Nanobody design against a 4Fe-4S ferredoxin-type domain-containing protein from Chloroflexota

Target: MTSIVRGIYQINVYKELCKACGLCVAWCPQDVLAADAEGYPITPHLAQCINCKLCERHCPDFAIEVIPPEVEVADVQSILHAR

Starting nanobody, numbered sequentially along the chain: QVQLQESGGGLVQAGGSLRLSCAGSGRTSSLEAMAWFRQAPGKEREFVSSIRLRRGSTVYRDSVKGRFTIARDNAANAVYLQMNSLKPEDTAVYYCAALDDDGYETYWGQGTQVTVSS

A model of the two together, with the target as the first chain:
Amino acid sequence: MTSIVRGIYQINVYKELCKACGLCVAWCPQDVLAADAEGYPITPHLAQCINCKLCERHCPDFAIEVIPPEVEVADVQSILHAR
Amino acid sequence: QVQLQESGGGLVQAGGSLRLSCAGSGRTSSLEAMAWFRQAPGKEREFVSSIRLRRGSTVYRDSVKGRFTIARDNAANAVYLQMNSLKPEDTAVYYCAALDDDGYETYWGQGTQVTVSS
């Protein structure tokens, strides 16, 4: 039996590079990002992220990255040994 | 090829209201999102609000929530920003921006000055 569990993408914000311009917030198609009181991106809806790359593409300071989750998939070896 | 023109800026006393408009020309039916940004002298440009044009969902900078409203004006095919309870801290040049439907091109207006006096 093979199962796939889709994990949640992670989003790193490097505040030492970020100038709080908010382009990532403005352009996120899934409303993953919001701007805090100082303008820095926060992720109140992280589970909605689809890794569309818009936040990374449009960040002029290269201060945001989206990291894929690990996908748990039973490998072929596990299936063969199971029975 | 979208050109954006802001209007509605001006001088207003603290507590007052202004309504900014952003008129697009060219292929505006191909836009995915529009947004307002602002820049005060000596400061970085900062996000104010955005709207997804098909879905209508909106996002606001925390400091303007409850005071500012972004909306699409269906009759005028324009986007506006209604700014209420204005504070001196809101003084800036306000820029309209748009994202095309494939997410590659960002278009910017020339800006409109908003000055809030105490």
């Amino acid at each position: 039996m093979t199962s796939i569990v889709r994990g949640i993408y992670q989003i790193n914000v490097y505040k030492e590079l970020c100038k709080a311009c908010g382009l990532c917030v403005a352009w996120c198609p899934q409303d993953v990002l919001a701007a805090d009181a100082e303008g820095y991106p926060i992720t109140p809806h992280l589970a909605q992220c689809i890794n569309c790359k818009l936040c990374e593409r449009h960040c002029p300071d290269f201060a945001i990255e989206v990291i894929p989750p690990e996908v748990e998939v039973a490998d072929v070896q596990s299936i063969l040994h199971a029975r | 090829q979208v050109q954006l023109q802001e209007s509605g800026g001006g001088l207003v006393q603290a507590g007052g209201s202004l309504r900014l408009s952003c008129a697009g020309s060219g292929r505006t039916s191909s836009l995915e999102a529009m947004a307002w940004f602002r820049q005060a002298p000596g400061k970085e440009r900062e996000f104010v609000s955005s709207i997804r044009l098909r879905r209508g969902s909106t996002v606001y900078r925390d400091s303007v929530k409850g005071r500012f409203t972004i909306a699409r004006d269906n009759a005028a095919n324009a986007v506006y920003l209604q700014m209420n309870s204005l504070k001196p801290e809101d003084t800036a040049v306000y820029y309209c921006a748009a994202l095309d439907d494939d997410g590659y091109e960002t278009y910017w207006g020339q800006g409109t000055q908003v000055t809030v006096s105490s």

All structures and binding outcomes here came from computation, and none was measured.

Mutant 1. The swap A98M lengthened a CDR3 alanine that only grazed W27, on a helix of the target. It was predicted to diminish binding, so the starting design remained the running best. M98 found no lasting partner. Contacts shifted around it, with binder A33 and A35 leaving W27 and binder Y104 reaching it, which suggests that the extra bulk disturbed the fit around the tryptophan.

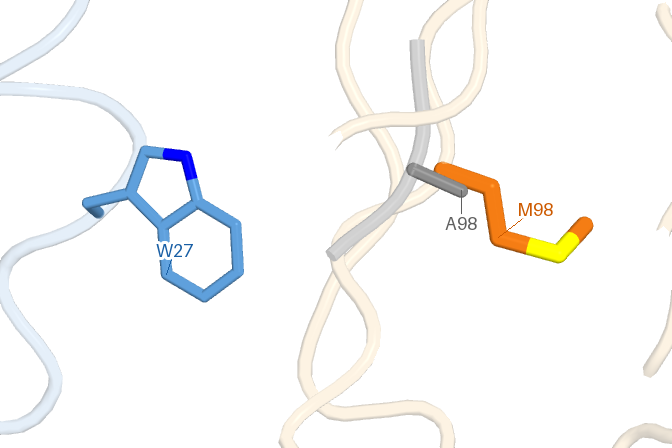
A98M beside target W27, with the old side chain in gray, the new one in orange and the target's residues in blue. Dashes in these pictures mark polar contacts in a single prediction; the text follows the consensus of the predictions, so the two can differ.

Mutant 2. T106S removed a methyl group from a CDR3 threonine that rested against target W27. The mutant was less likely to bind, by the model, and was dropped. Serine did not keep the contact, probably because the methyl had supplied the nonpolar surface that met the ring.

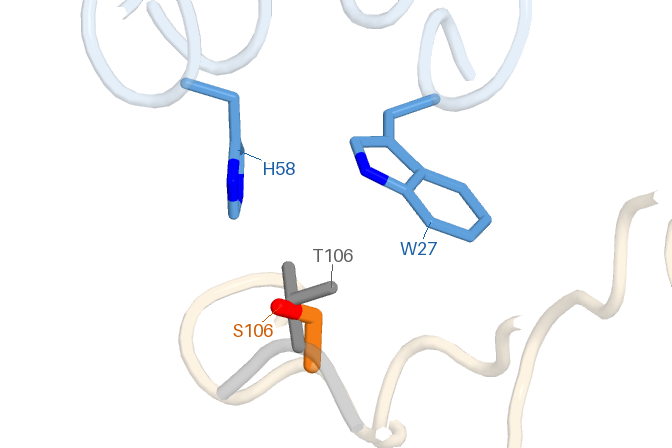
T106S with target W27 and H58.

Mutant 3. L99, also in CDR3, lay against target W27, and L99W replaced it with a large aromatic. This was predicted to destabilize the complex severely, and leucine stayed. The model could not place the mutant reliably. A rigid indole may have been too big for the space beside W27.

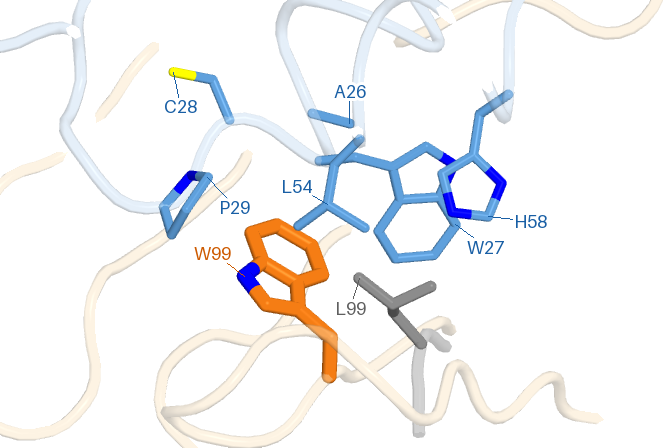
L99W among target A26, W27, C28, P29, L54 and H58.

Mutant 4. S50K put a long, positive side chain in place of a CDR2 serine that touched target A26. The swap was predicted to boost binding, and this mutant became the running best. K50 kept the A26 contact, hydrogen-bonded to the backbone of target V25, A26 and C28, and formed a salt bridge with target D31. Binder R52 moved its backbone hydrogen bonding from W27 and C28 to P29, while binder V59 met D31. The end of a helix exposes carbonyl oxygens, and lysine likely suited this site because it could reach both those and the nearby acid.

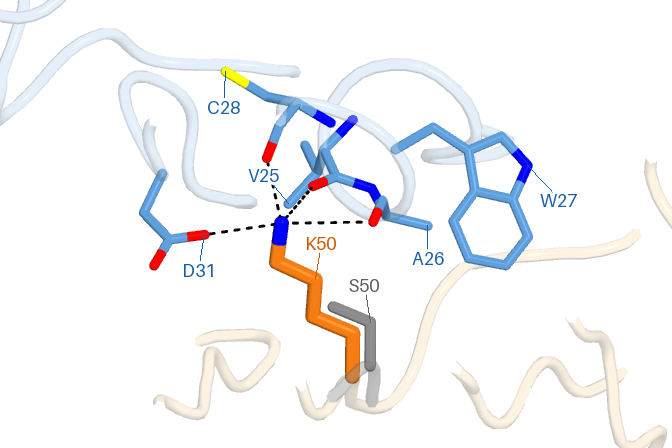
S50K with target V25, A26, W27, C28 and D31.

Mutant 5. In CDR3, G103D gave an acidic side chain to a glycine whose backbone hydrogen-bonded to target H58. Predicted binding was essentially unchanged, and the swap was not kept. D103 made no persistent contact, but the backbone of binder Y104 took over the bond to H58, which may have offset the loss.

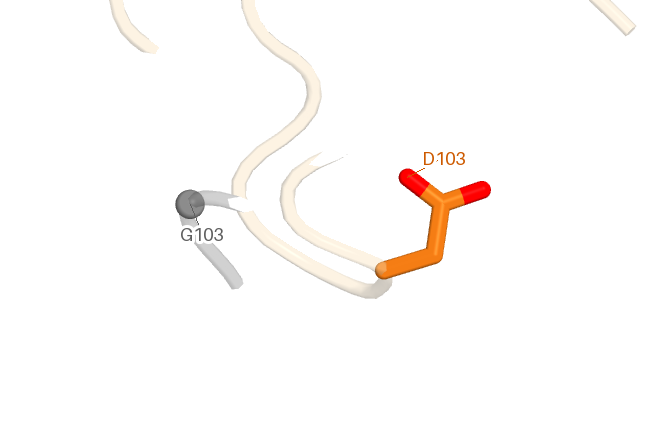
G103D, with the old binder overlaid on the new pose and no target residue near enough to draw.

Mutant 6. R55H shortened a CDR2 arginine that, in the running best, only brushed target P29. By the model, this mutant was more likely to bind, and it became the new running best. H55 had no regular contact with the target. In CDR3, the backbone bond to target H58 passed from G103 to Y104, and Y104 left target R57. These contacts did not explain the gain.

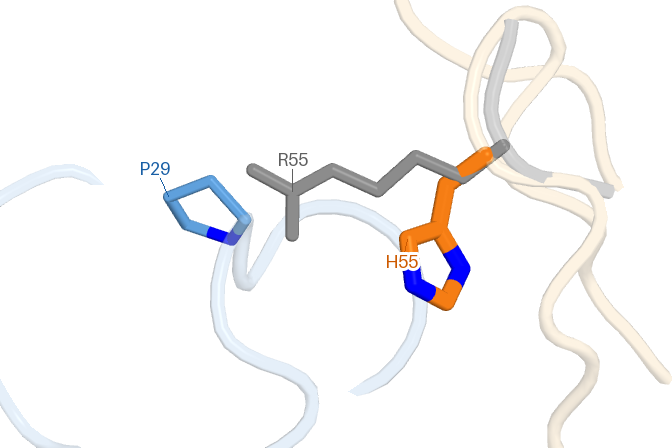
R55H near target P29.

Mutant 7. R52K kept the positive charge of a CDR2 residue that leaned on target P29 and hydrogen-bonded to its backbone. The swap was predicted to be harmful and was set aside. K52 retained the hydrogen bond and formed a salt bridge with target D31, but no longer lay against the proline. Binder K50 lost its bond to target V25, and binder S57 its bond to D31. Arginine's flat guanidinium group may have covered P29 better, while a second lysine may have unsettled the network around D31.

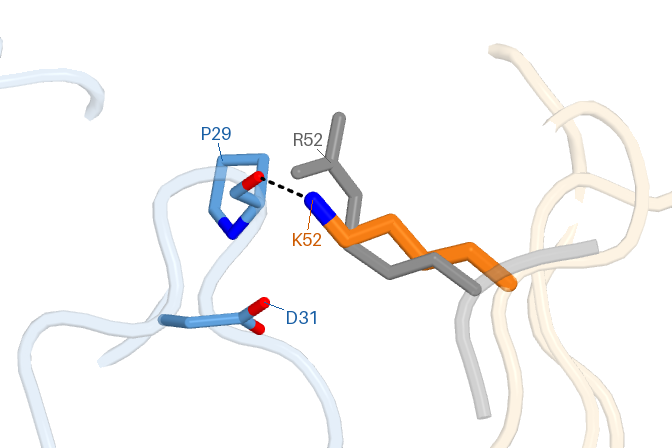
R52K with target P29 and D31.

Mutant 8. E32S removed a negative charge from a CDR1 position that had no consistent contact with the target. It was predicted to be harmless but no help, and the running best stood. S32 stayed clear of the target too, so the position apparently contributed little.

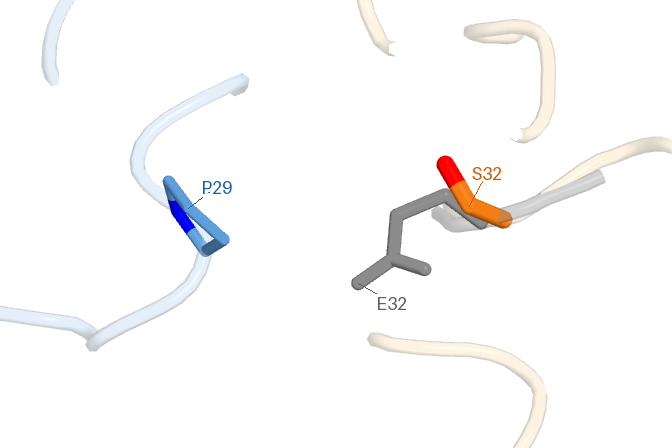
E32S near target P29.

Mutant 9. V59 in CDR2 sat against target D31, in a loop, and target A34, on a strand. V59I enlarged it by one carbon. A less stable complex was predicted, so valine stayed. I59 touched D31 but not A34, and farther away binder Y104 lost its contacts with target L54 and H58. Even this small addition may have shifted how the nanobody sat.

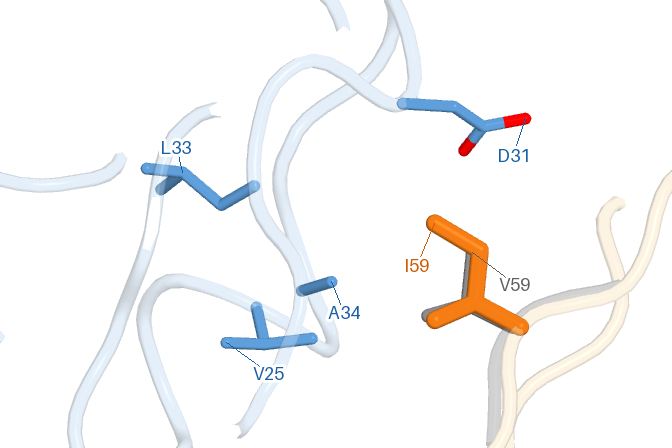
V59I with target V25, D31, L33 and A34.

Mutant 10. K50M substituted an uncharged chain of similar length for the lysine that bonded to the backbone of target V25, A26 and C28 and paired with D31. Predicted binding fell sharply, and the mutant was discarded. No dependable binding arrangement emerged. Methionine can neither donate those hydrogen bonds nor form a salt bridge, so reach alone was evidently not enough.

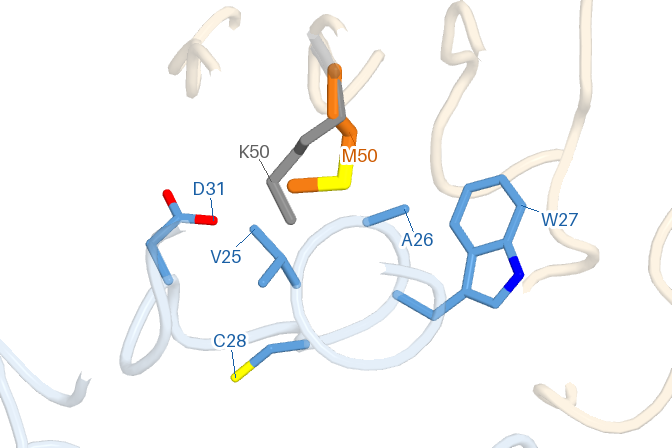
K50M overlaid on the earlier design's pose, with target V25, A26, W27, C28 and D31.

Mutant 11. The swap A33I enlarged a CDR1 alanine that touched target W27. It was predicted to stabilize the complex and was carried into the running best. I33 still met W27, although binder T106 lost a hydrogen bond to that residue. The branched hydrocarbon probably covered more of the ring than alanine could, outweighing the lost bond.

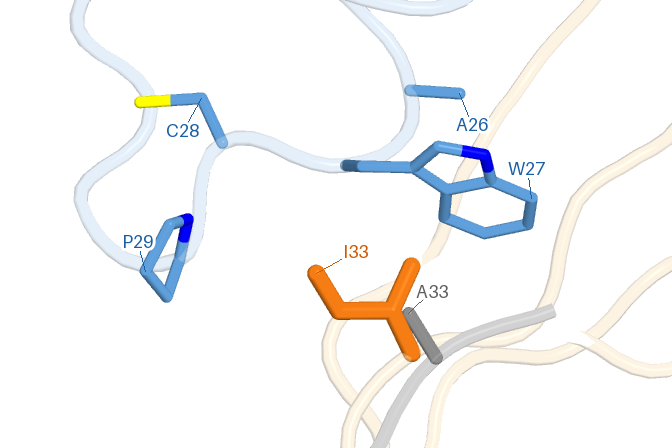
A33I with target A26, W27, C28 and P29.

Mutant 12. K50V placed a short, branched, nonpolar residue where the CDR2 lysine engaged target D31 and the backbone of V25, A26 and C28. The mutant was far less likely to bind, by the model, and lysine was retained. Its position on the target was uncertain. As with methionine, the likely cause was burying polar target atoms without a partner.

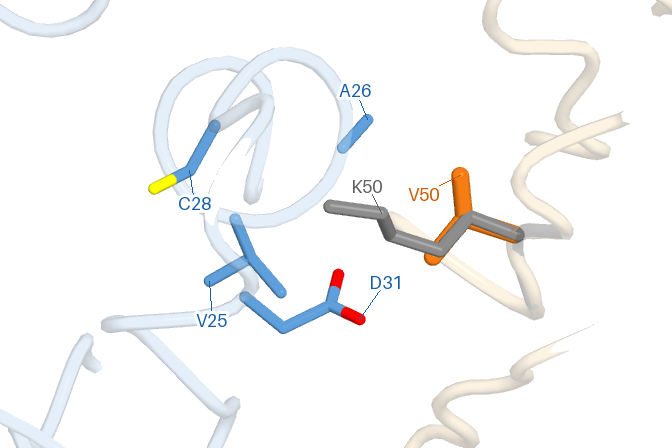
K50V overlaid on the earlier design's pose, with target V25, A26, C28 and D31.

Mutant 13. E105K reversed the charge of a CDR3 residue that had no regular partner on the target. It made no appreciable difference to predicted binding and was not adopted. K105 also remained unengaged, suggesting that charge mattered little here despite the nearby target R57.

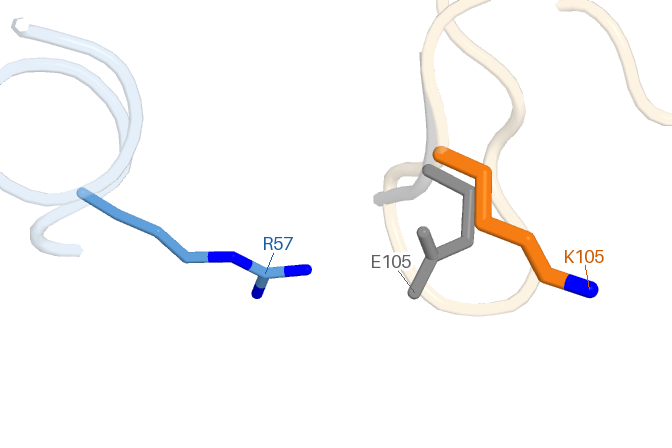
E105K near target R57.

Mutant 14. V59F introduced an aromatic ring at the CDR2 valine that touched target D31 and A34. The model predicted diminished binding, and the running best was unchanged. F59 kept only the D31 contact, and binder S57 lost its hydrogen bond to that aspartate. Both larger residues tried here gave up A34, so the site seemed to fit valine's size.

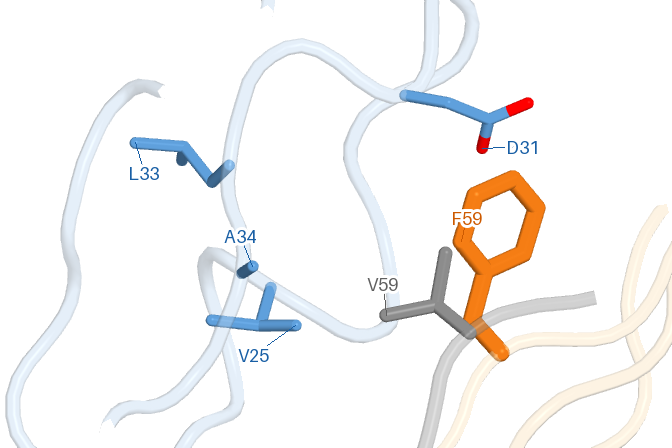
V59F with target V25, D31, L33 and A34.

Mutant 15. K50E reversed the charge of the lysine that paired with target D31 and bonded to the neighboring backbone. This was predicted to be very harmful, and the swap was dropped. The model settled on no trustworthy complex. A carboxylate would be expected to repel both D31 and the carbonyl oxygens. Together with methionine and valine, it pointed to a need for a positive hydrogen-bond donor.

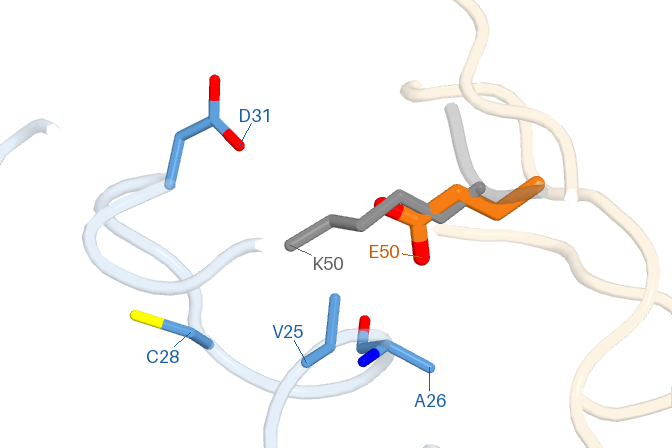
K50E with target V25, A26, C28 and D31.

Mutant 16. L99Y exchanged the CDR3 leucine that contacted target W27 for tyrosine. The predicted complex was much less stable, so leucine was kept. Y99 touched W27 and also reached target L54, but binder Y104 lost its own contact with L54. The new ring may have displaced its neighbor. As with tryptophan, an aromatic appeared too bulky for this position.

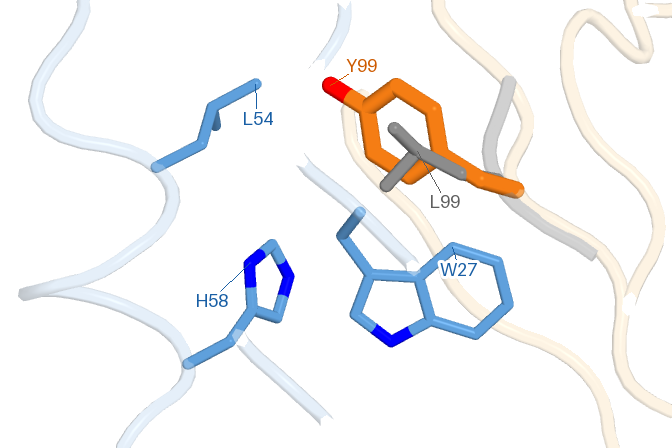
L99Y with target W27, L54 and H58.

Mutant 17. A97, at the base of CDR3, nestled against target W27, and A97E made it larger and acidic. The swap was predicted to diminish binding greatly and was not carried forward. The mutant could not be positioned with any certainty. Glutamate probably crowded the site and buried a charge among nonpolar residues, though size and charge were not tested separately.

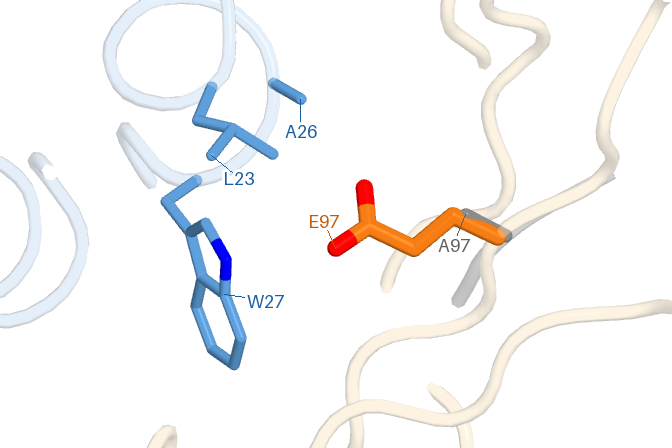
A97E with target L23, A26 and W27.

Mutant 18. Y104H put a smaller ring at a CDR3 position that touched target L54 and hydrogen-bonded through its backbone to target H58. The mutant was about as likely to bind, by the model, and tyrosine stayed. H104 instead lay against target R57 and hydrogen-bonded to it, while binder F47 gained a contact with target A35. The new contacts seemed to compensate for the old.

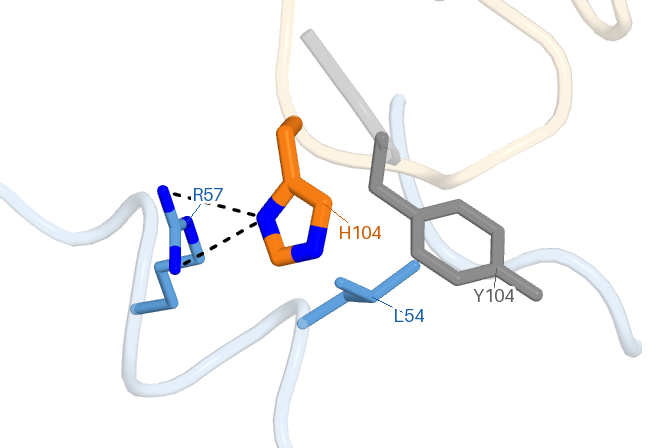
Y104H with target L54 and R57.

The best design overall was mutant 11, which combined S50K, R55H and A33I. It was predicted to bind far better than the starting nanobody, and its interface was modelled with confidence.

Final nanobody: QVQLQESGGGLVQAGGSLRLSCAGSGRTSSLEIMAWFRQAPGKEREFVSKIRLRHGSTVYRDSVKGRFTIARDNAANAVYLQMNSLKPEDTAVYYCAALDDDGYETYWGQGTQVTVSS

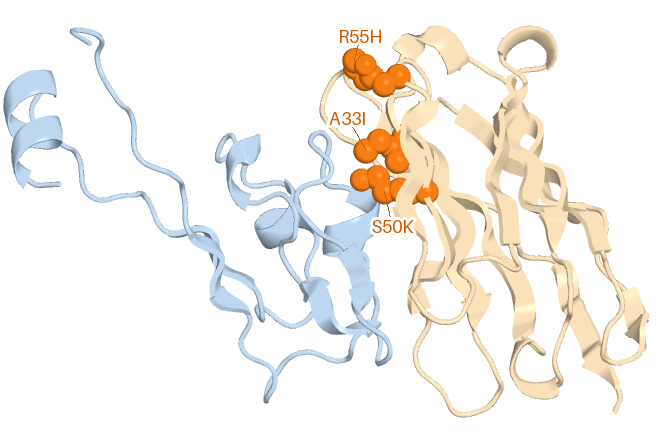
The whole final complex, with the target in pale blue, the binder in pale orange and the side chains that differ from the start as orange spheres.

The predictions favored a snug, mostly nonpolar surround for target W27, supplied by binder I33, A35, F37, A97, L99 and T106. Position 33 benefited from isoleucine, and position 106 preferred threonine to serine. Aromatics at 99, glutamate at 97 and methionine at 98 were all predicted to be harmful. Binder framework residues F37, F47 and W108 covered the target stretch from G22 to A26, with F47 also bonding to the backbone of target C21 and binder E44 touching target K19, but none of these was varied.

The other main site was the end of that target helix and the loop through D31. There the predictions favored lysine at binder position 50, arginine over lysine at 52 and valine over larger residues at 59, with binder S57 also bonding to D31. Histidine did better than arginine at 55 for no clear reason, and the swaps tried at binder positions 32, 103, 104 and 105 made little difference. Above all, the predictions favored keeping K50's positive charge at the target's exposed backbone and D31, and avoiding nonpolar or acidic residues there.